The target is the ribosome maturation factor RimM PRC barrel domain-containing protein from Candidatus Cloacimonadota.

Target sequence, possibly a single domain: MKHPPLIGIGKLGRQNADGFHPVMIKPEYRSVFSELEDLYLIFNSDRVFYVTISERMRKDNKTWIKLKEDGVSEEQFLHKDVVIAIDETAIETEETSLNYLIGYQVIFAGEELGIVEDFFFNGAQDVLQIVDSKGTEYLVPFVDYYIDTVIDNLRCVILQNALDLVALYKVEAKKK

Starting minibinder: SNARNMRKLEAYLEMLMALLENLIEEIEEQGTISPDQLEYLEFLQADIRDTMEYMAQIAREAQ

This is the structural model for those sequences.
């Protein structure tokens, strides 16, 4: 068997008459899944297929995909449980992942701005969600223009060029 | 989760639009644009476009 280390992200249901399979994706992998072009199907411990998504649709509160490869329906007829999986290292690459920054202190101009609460992808890069003790939320794109340094042993992120961002949200805080 | 992500994207887009508006006002007051301001203007415009395109992609996948 020749494939990278795999992590299961969901299940593939049986094909409908139009060639679409319903998918059930674990909540934590739905963003990753929405961007995939290729994935692995695990039918049992010995069978792994590498397949390409040709179409996607949303119907009946389910996500449906059509696959480019024809052999999947034959294999699925023989095996009930089909696990959708991806390359575990691809998660690390796609996850370039700012999960480790959650909880880090954020510092701008020598002062604490807040704590990294979460992050999200905007289509171009990840964006940090930073929340201060008063509940003010700051959104900072994770790009060199704004990110001076990440210091892991101090668990902090140093910002630069963020005066315009900080000023924008200080008006909101004063309205309290 | 997709609804939560869309709300975050909407908030980010609003922030970008506010930053762009403030930059344009600053440039108008100056009467000129510096190379640094032009680069930042181009970044804001590109990021707005990318955010809007990503939101549209997510909306199509919800159909």
């Amino acid at each position: 068997m020749k494939h990278p280390p795999l992590i299961g992200i969901g299940k593939l249901g049986r094909q409908n008459a139009d060639g679409f399979h319903p998918v059930m994706i674990k909540p934590e992998y739905r963003s990753v899944f929405s961007e995939l072009e290729d994935l692995y199907l695990i039918f049992n411990s010995d069978r792994v297929f590498y397949v390409t998504i040709s179409e996607r649709m949303r119907k009946d509160n389910k996500t449906w995909i059509k696959l480019k490869e024809d052999g999947v329906s034959e294999e699925q007829f023989l095996h009930k449980d089909v696990v959708i999986a991806i390359d575990e290292t691809a998660i690390e690459t796609e996850e370039t992942s700012l999960n480790y920054l959650i909880g880090y202190q954020v510092i701008f101009a020598g002062e604490e701005l807040g704590i990294v609460e979460d992050f999200f992808f905007n289509g171009a890069q990840d964006v940090l969600q930073i929340v201060d003790s008063k509940g003010t939320e700051y959104l900072v794109p994770f790009v060199d223009y704004y990110i001076d340094t990440v210091i892991d042993n101090l668990r902090c992120v140093i910002l630069q060029n963020a005066l315009d961002l900080v000023a924008l949200y200080k008006v909101e805080a004063k309205k309290k | 989760s997709n609804a939560r992500n869309m709300r975050k994207l909407e908030a980010y887009l609003e922030m970008l639009m506010a930053l762009l508006e403030n930059l344009i006002e600053e440039i108008e007051e100056q009467g000129t644009i510096s190379p640094d301001q032009l680069e930042y203007l181009e970044f804001l415009q590109a990021d707005i476009r990318d955010t809007m395109e990503y939101m549209a992609q997510i909306a199509r996948e919800a159909q």

Every statement about binding rests on a predicted interface score, and the structures too are computed rather than measured.

The first variant, Asn22→Met, Asp50→Pro and Glu61→Lys, is far inferior to the starting design by the score. Binder Met22, in helix 1, settles against target Asp164 where Asn22 only grazed target Leu168, and position 61 makes no lasting contact either way. Pro50 still meets target Ala124, but proline lacks a backbone NH and may well disturb helix 2.

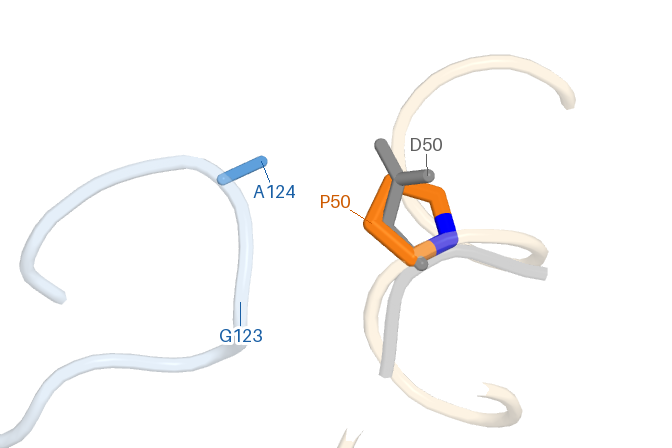
Asp50→Pro beside target Gly123 and Ala124, with the old side chain gray, the new one orange and target residues blue. Throughout, dashed lines are the polar contacts of just the one model drawn; only those that persist from model to model count as bonds in the text.

With Lys8→Asn and Asp36→Asn, computed binding goes up, and this variant becomes the incumbent. Binder Asn8 keeps the packing against target Phe120 and the hydrogen bond to target Gln129, while the salt bridge to target Asp118 passes from Lys8 to binder Arg4. Position 36 has no stable partner before or after, and binder Glu26 now lies near the like-charged target Asp164. Neither substitution can be credited alone.

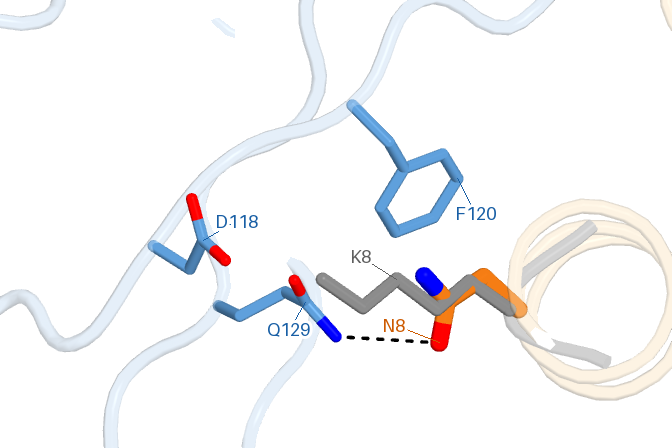
Lys8→Asn with target Asp118, Phe120 and Gln129.

Arg4→Ala with Asn8→Ser is inferior to the incumbent by the score. Alanine gives up the salt bridge to target Asp118, and serine, though still against target Phe120, loses the hydrogen bond to Gln129. The likely cost is the removal of these polar links from the start of helix 1.

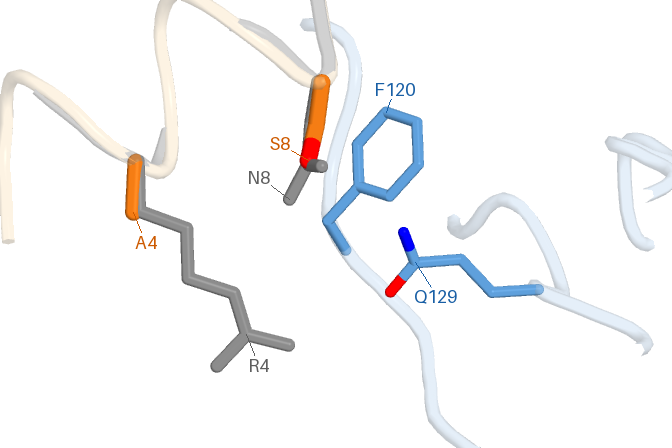
Asn8→Ser and Arg4→Ala with target Phe120 and Gln129, the old binder superposed on the new pose.

Asn5→Gln, Asn22→Ile and Gln57→Lys together send computed binding up, and all three are carried forward. Position 5 loses its faint contact with target Phe120 and Phe121, position 22 brushes target Asp164 instead of Leu168, and position 57 stays unengaged. These contacts do not explain the gain.

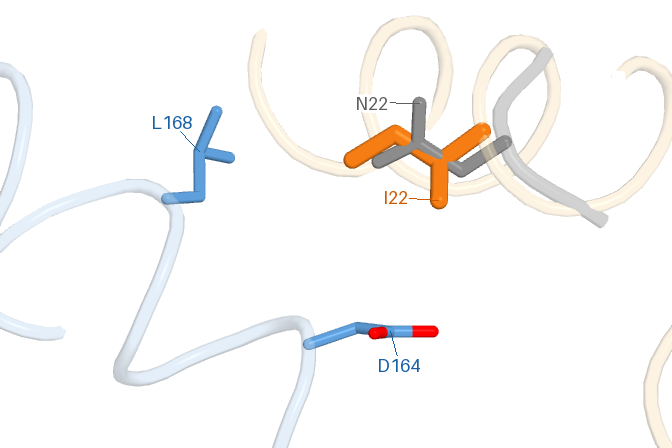
Asn22→Ile near target Asp164 and Leu168.

For Asn8→Trp with Ile22→Arg, computed binding goes down sharply. The indole lies across target Asp118, Phe120 and Gln129 but loses the hydrogen bond to Gln129, and Arg22 rests on target Leu168 without pairing with Asp164. A bulky ring may suit this partly polar patch poorly, as may a charge beside leucine.

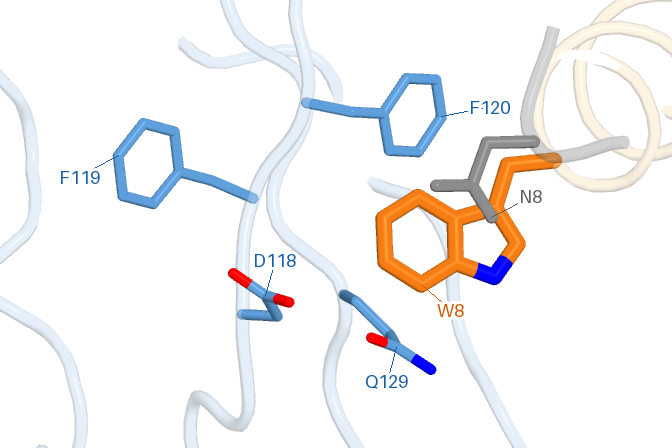
Asn8→Trp with target Asp118, Phe119, Phe120 and Gln129.

The variant carrying Leu9→Lys and Tyr12→Met is far inferior by the score. It cannot be placed reliably on the target, so only the old contacts inform us. In the incumbent, both residues lie against target Phe120 and Asn122, and Tyr12 also reaches target Val127, Leu139 and Pro141. Adding a charge and removing a ring probably undoes this largely hydrophobic cluster.

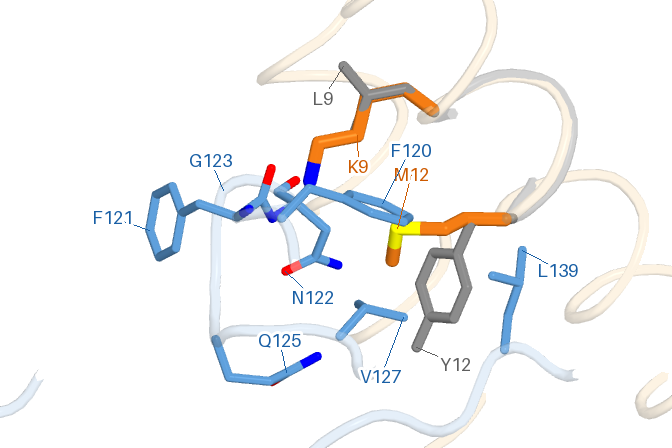
Tyr12→Met and Leu9→Lys, superposed on the earlier design's pose, with target residues including Phe120, Asn122, Val127 and Leu139.

Asn8→Arg, Asp47→Ala and Tyr54→Lys take computed binding a long way down. Arg8 keeps the hydrogen bond to target Gln129 and adds a salt bridge to Asp118, so the trouble more plausibly lies in helix 2. There Ala47 forfeits the hydrogen bonds to target Asn122 and Gln125, and Lys54 meets only Asn122 where the tyrosine also covered target Phe121 and Gly123.

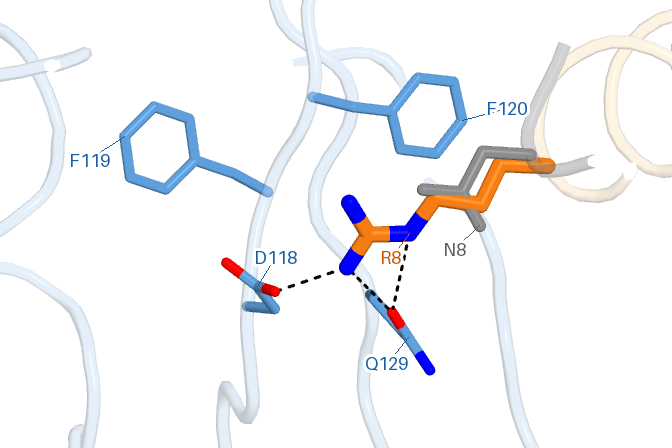
Asn8→Arg with target Asp118, Phe119, Phe120 and Gln129.

Pairing Met15→Trp with Glu26→Lys gives a variant that is far inferior by the score. Lys26 turns a like-charge approach to target Asp164 into a salt bridge, which ought to help. Suspicion therefore falls on Trp15, which lies against target Leu168 and Tyr169 and gives up the contacts that the slimmer, flexible methionine makes with target Leu139 and Leu165.

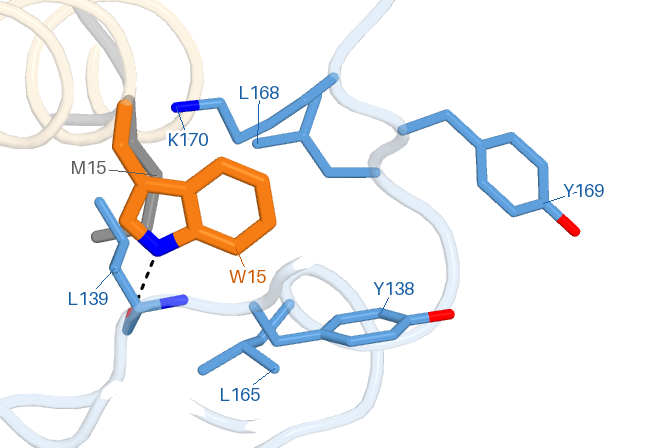
Met15→Trp among target residues including Leu139, Leu165, Leu168 and Tyr169.

With Ala18→Ser and Thr51→Ile, computed binding goes down steeply. No trustworthy binding mode emerges. In the incumbent, Ala18 rests on target Leu168 and Thr51 hydrogen-bonds to target Asn122, so the variant adds a hydroxyl at a nonpolar contact and removes one from a polar contact. Either mismatch could be responsible.

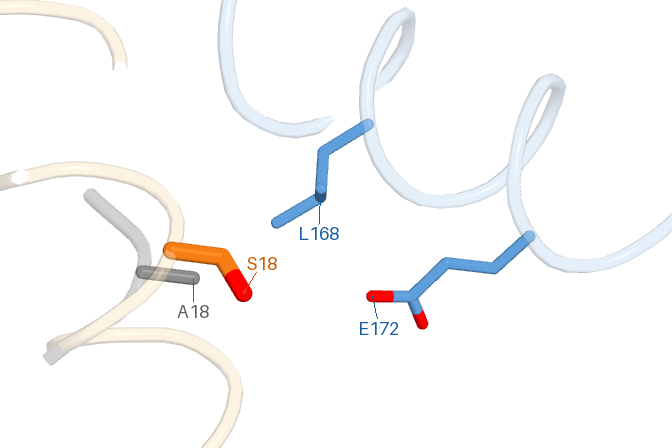
Ala18→Ser with target Leu168 and Glu172.

Asn8→Lys, Tyr40→Leu and Asp47→Ala leave computed binding about level, and the incumbent stays. Lys8 takes the salt bridge to target Asp118 back from binder Arg4, and Ala47 again loses its hydrogen bonds. Leu40 still touches target Tyr145 and Tyr146, without the hydrogen bond to the latter, while binder Asn36 and Glu39 newly engage Tyr145. Gains and losses may cancel, and Ala47 evidently need not bring a large drop.

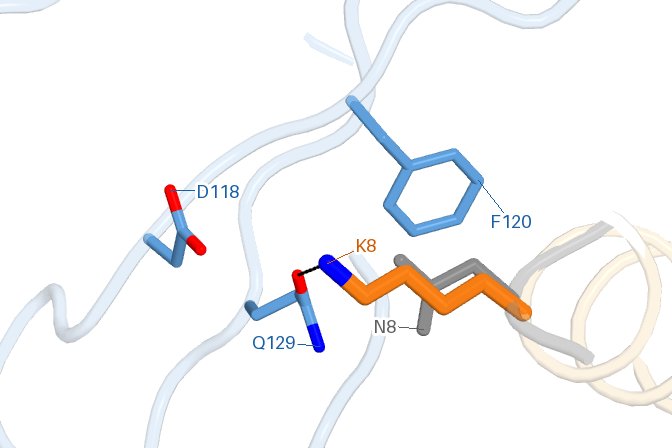
Asn8→Lys with target Asp118, Phe120 and Gln129.

When Met15→Trp and Glu26→Lys return alongside Thr51→Ser, the variant is far inferior by the score. Ser51 preserves the hydrogen bond to target Asn122, and Lys26 pairs with target Asp164. Trp15 once more trades target Leu139 and Leu165 for Leu168 and Tyr169, and remains the likeliest cause.

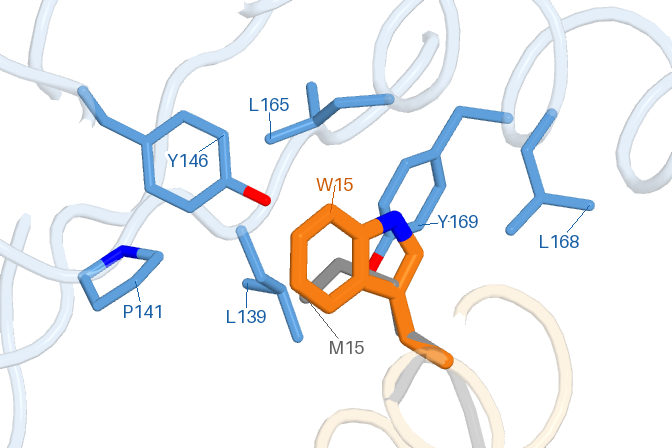
Met15→Trp with target Leu139, Pro141, Tyr146, Leu165, Leu168 and Tyr169.

Tyr12→Asn with Leu19→Ile drives computed binding far down. The placement of this variant is uncertain. A small amide is unlikely to replace the ring that spans target Phe120, Val127, Leu139 and Pro141, though β-branching at binder position 19, where leucine meets target Asp164, may also contribute.

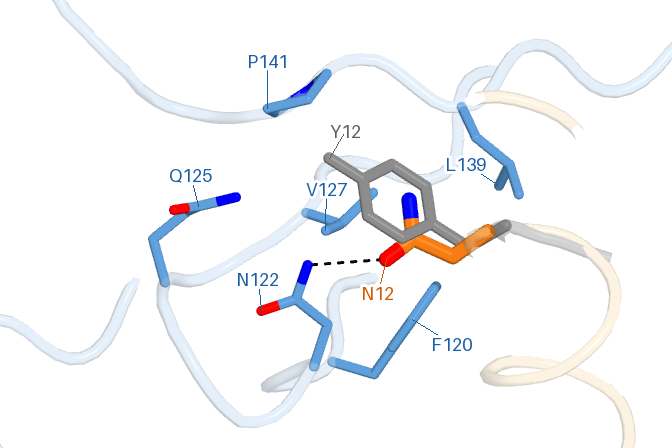
Tyr12→Asn with target Phe120, Asn122, Gln125, Val127, Leu139 and Pro141.

The Asp47→Ser and Tyr54→Met variant is roughly equal to the incumbent by the score and is not kept. Ser47 retains the hydrogen bond to target Gln125 but not to Asn122, and Met54 covers target Asn122 but not Phe121 or Gly123. Binder Tyr12 gains a hydrogen bond to Gln125, which perhaps compensates.

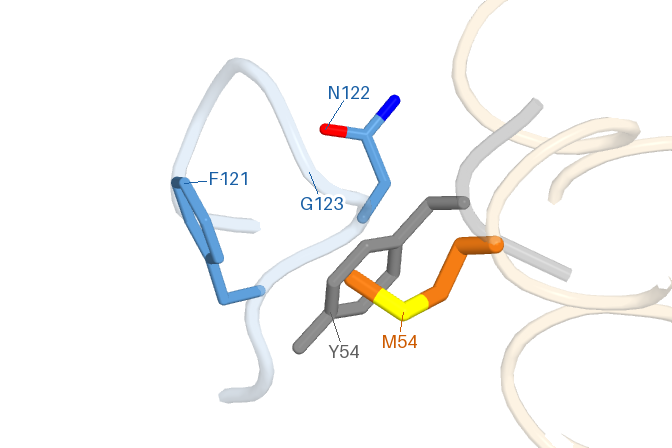
Tyr54→Met with target Phe121, Asn122 and Gly123.

Glu26→Arg with Tyr40→Leu is superior by the score and becomes the incumbent. Arg26 replaces the like-charge approach to target Asp164 with a salt bridge, this time with binder Met15 intact. Leu40 lets go of target Tyr146 but stays on Tyr145, which gains packing from binder Asn36 and Glu39 and a hydrogen bond from Asn36. The same recruitment accompanied Leu40 earlier, so the smaller side chain may let helix 2 settle closer. The charge reversal is an attractive explanation for the gain, but it is not isolated.

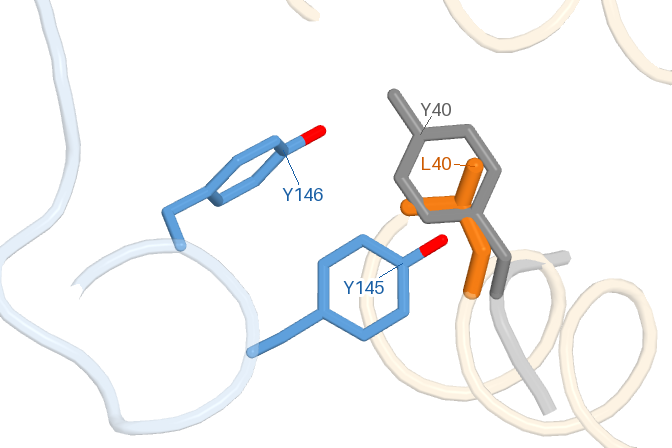
Tyr40→Leu with target Tyr145 and Tyr146.

Under Tyr12→Met, Ala18→Val and Phe43→Ile, computed binding goes down heavily. Met12 keeps target Phe120, Asn122 and Val127 but misses Leu139 and Pro141, and Ile43 meets target Tyr145 in place of Pro141 and Val143. Val18 stays on target Leu168, although binder Leu19 loses it. Target Pro141 is thus stripped of both aromatic partners, plausibly a large part of the cost.

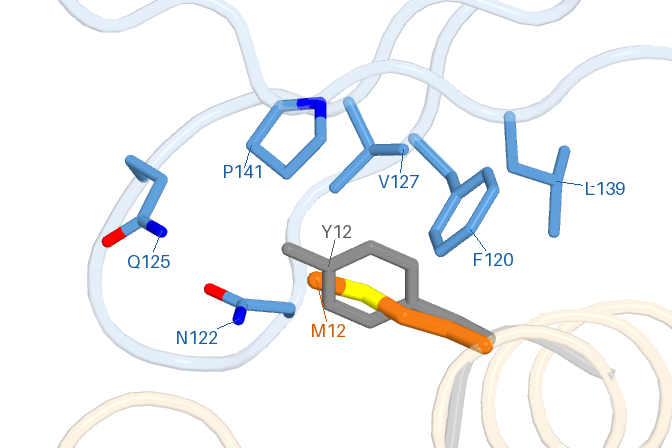
Tyr12→Met with target Phe120, Asn122, Gln125, Val127, Leu139 and Pro141.

The combination of Ala18→Pro, Asp47→Asn and Asp50→Gly is inferior by the score. Pro18 still touches target Leu168, and Asn47 keeps the hydrogen bonds to target Asn122 and Gln125. Gly50, however, loses target Ala124, and binder Asn36 and Glu39 come away from target Tyr145. Proline and glycine both tend to destabilize helices, which may explain the more distant losses.

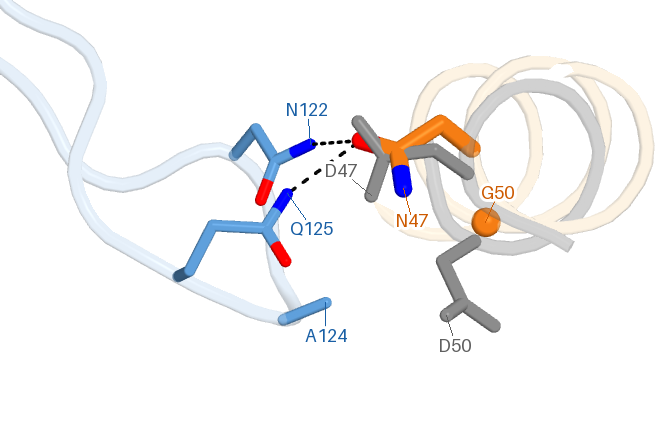
Asp47→Asn and Asp50→Gly with target Asn122, Ala124 and Gln125.

The best design overall is the Glu26→Arg and Tyr40→Leu variant, which also inherits Asn5→Gln, Lys8→Asn, Asn22→Ile, Asp36→Asn and Gln57→Lys. It is far superior to the start by the score, and its interface is predicted with confidence.

Final sequence: SNARQMRNLEAYLEMLMALLEILIERIEEQGTISPNQLELLEFLQADIRDTMEYMAKIAREAQ

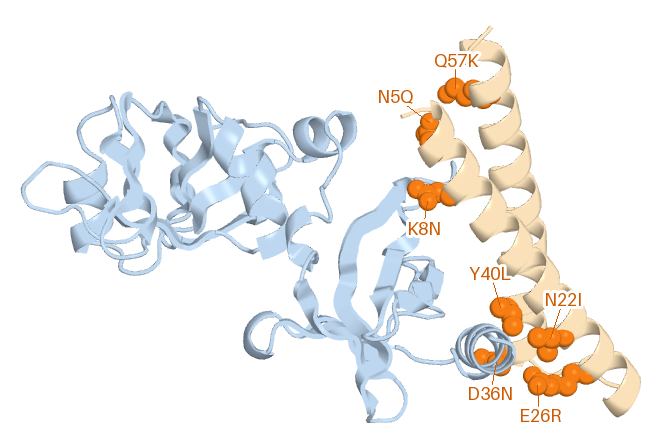
The final complex, with the target pale blue, the binder pale orange and side chains that differ from the start as orange spheres.

What the predictions favor must be inferred from substitutions made in groups. On binder helix 1 they favor a hydrophobic face: Leu9 and an aromatic Tyr12 over target Phe120 and its neighbors, a flexible Met15 against target Leu139 and Leu165, and a small Ala18 with Leu19 on target Leu168. Polar links flank this face, with binder Asn8 bonding to target Gln129, a basic side chain within reach of target Asp118, and binder Arg26 opposite target Asp164.

On helix 2 they favor an aromatic Phe43 on target Pro141 and Val143, Leu40 with Asn36 and Glu39 around target Tyr145, and a hydroxyl at position 51 for target Asn122. Binder Asp47 and Tyr54 suit the target's stretch from Phe121 to Gln125, although serine and methionine together are tolerated there. The predictions argue against replacing binder Tyr12, against tryptophan at 8 or 15, against lysine at 9 or 54, and against proline or glycine within the helices. A new salt bridge does not rescue computed binding in the variants that also lose packing at position 15 or 54.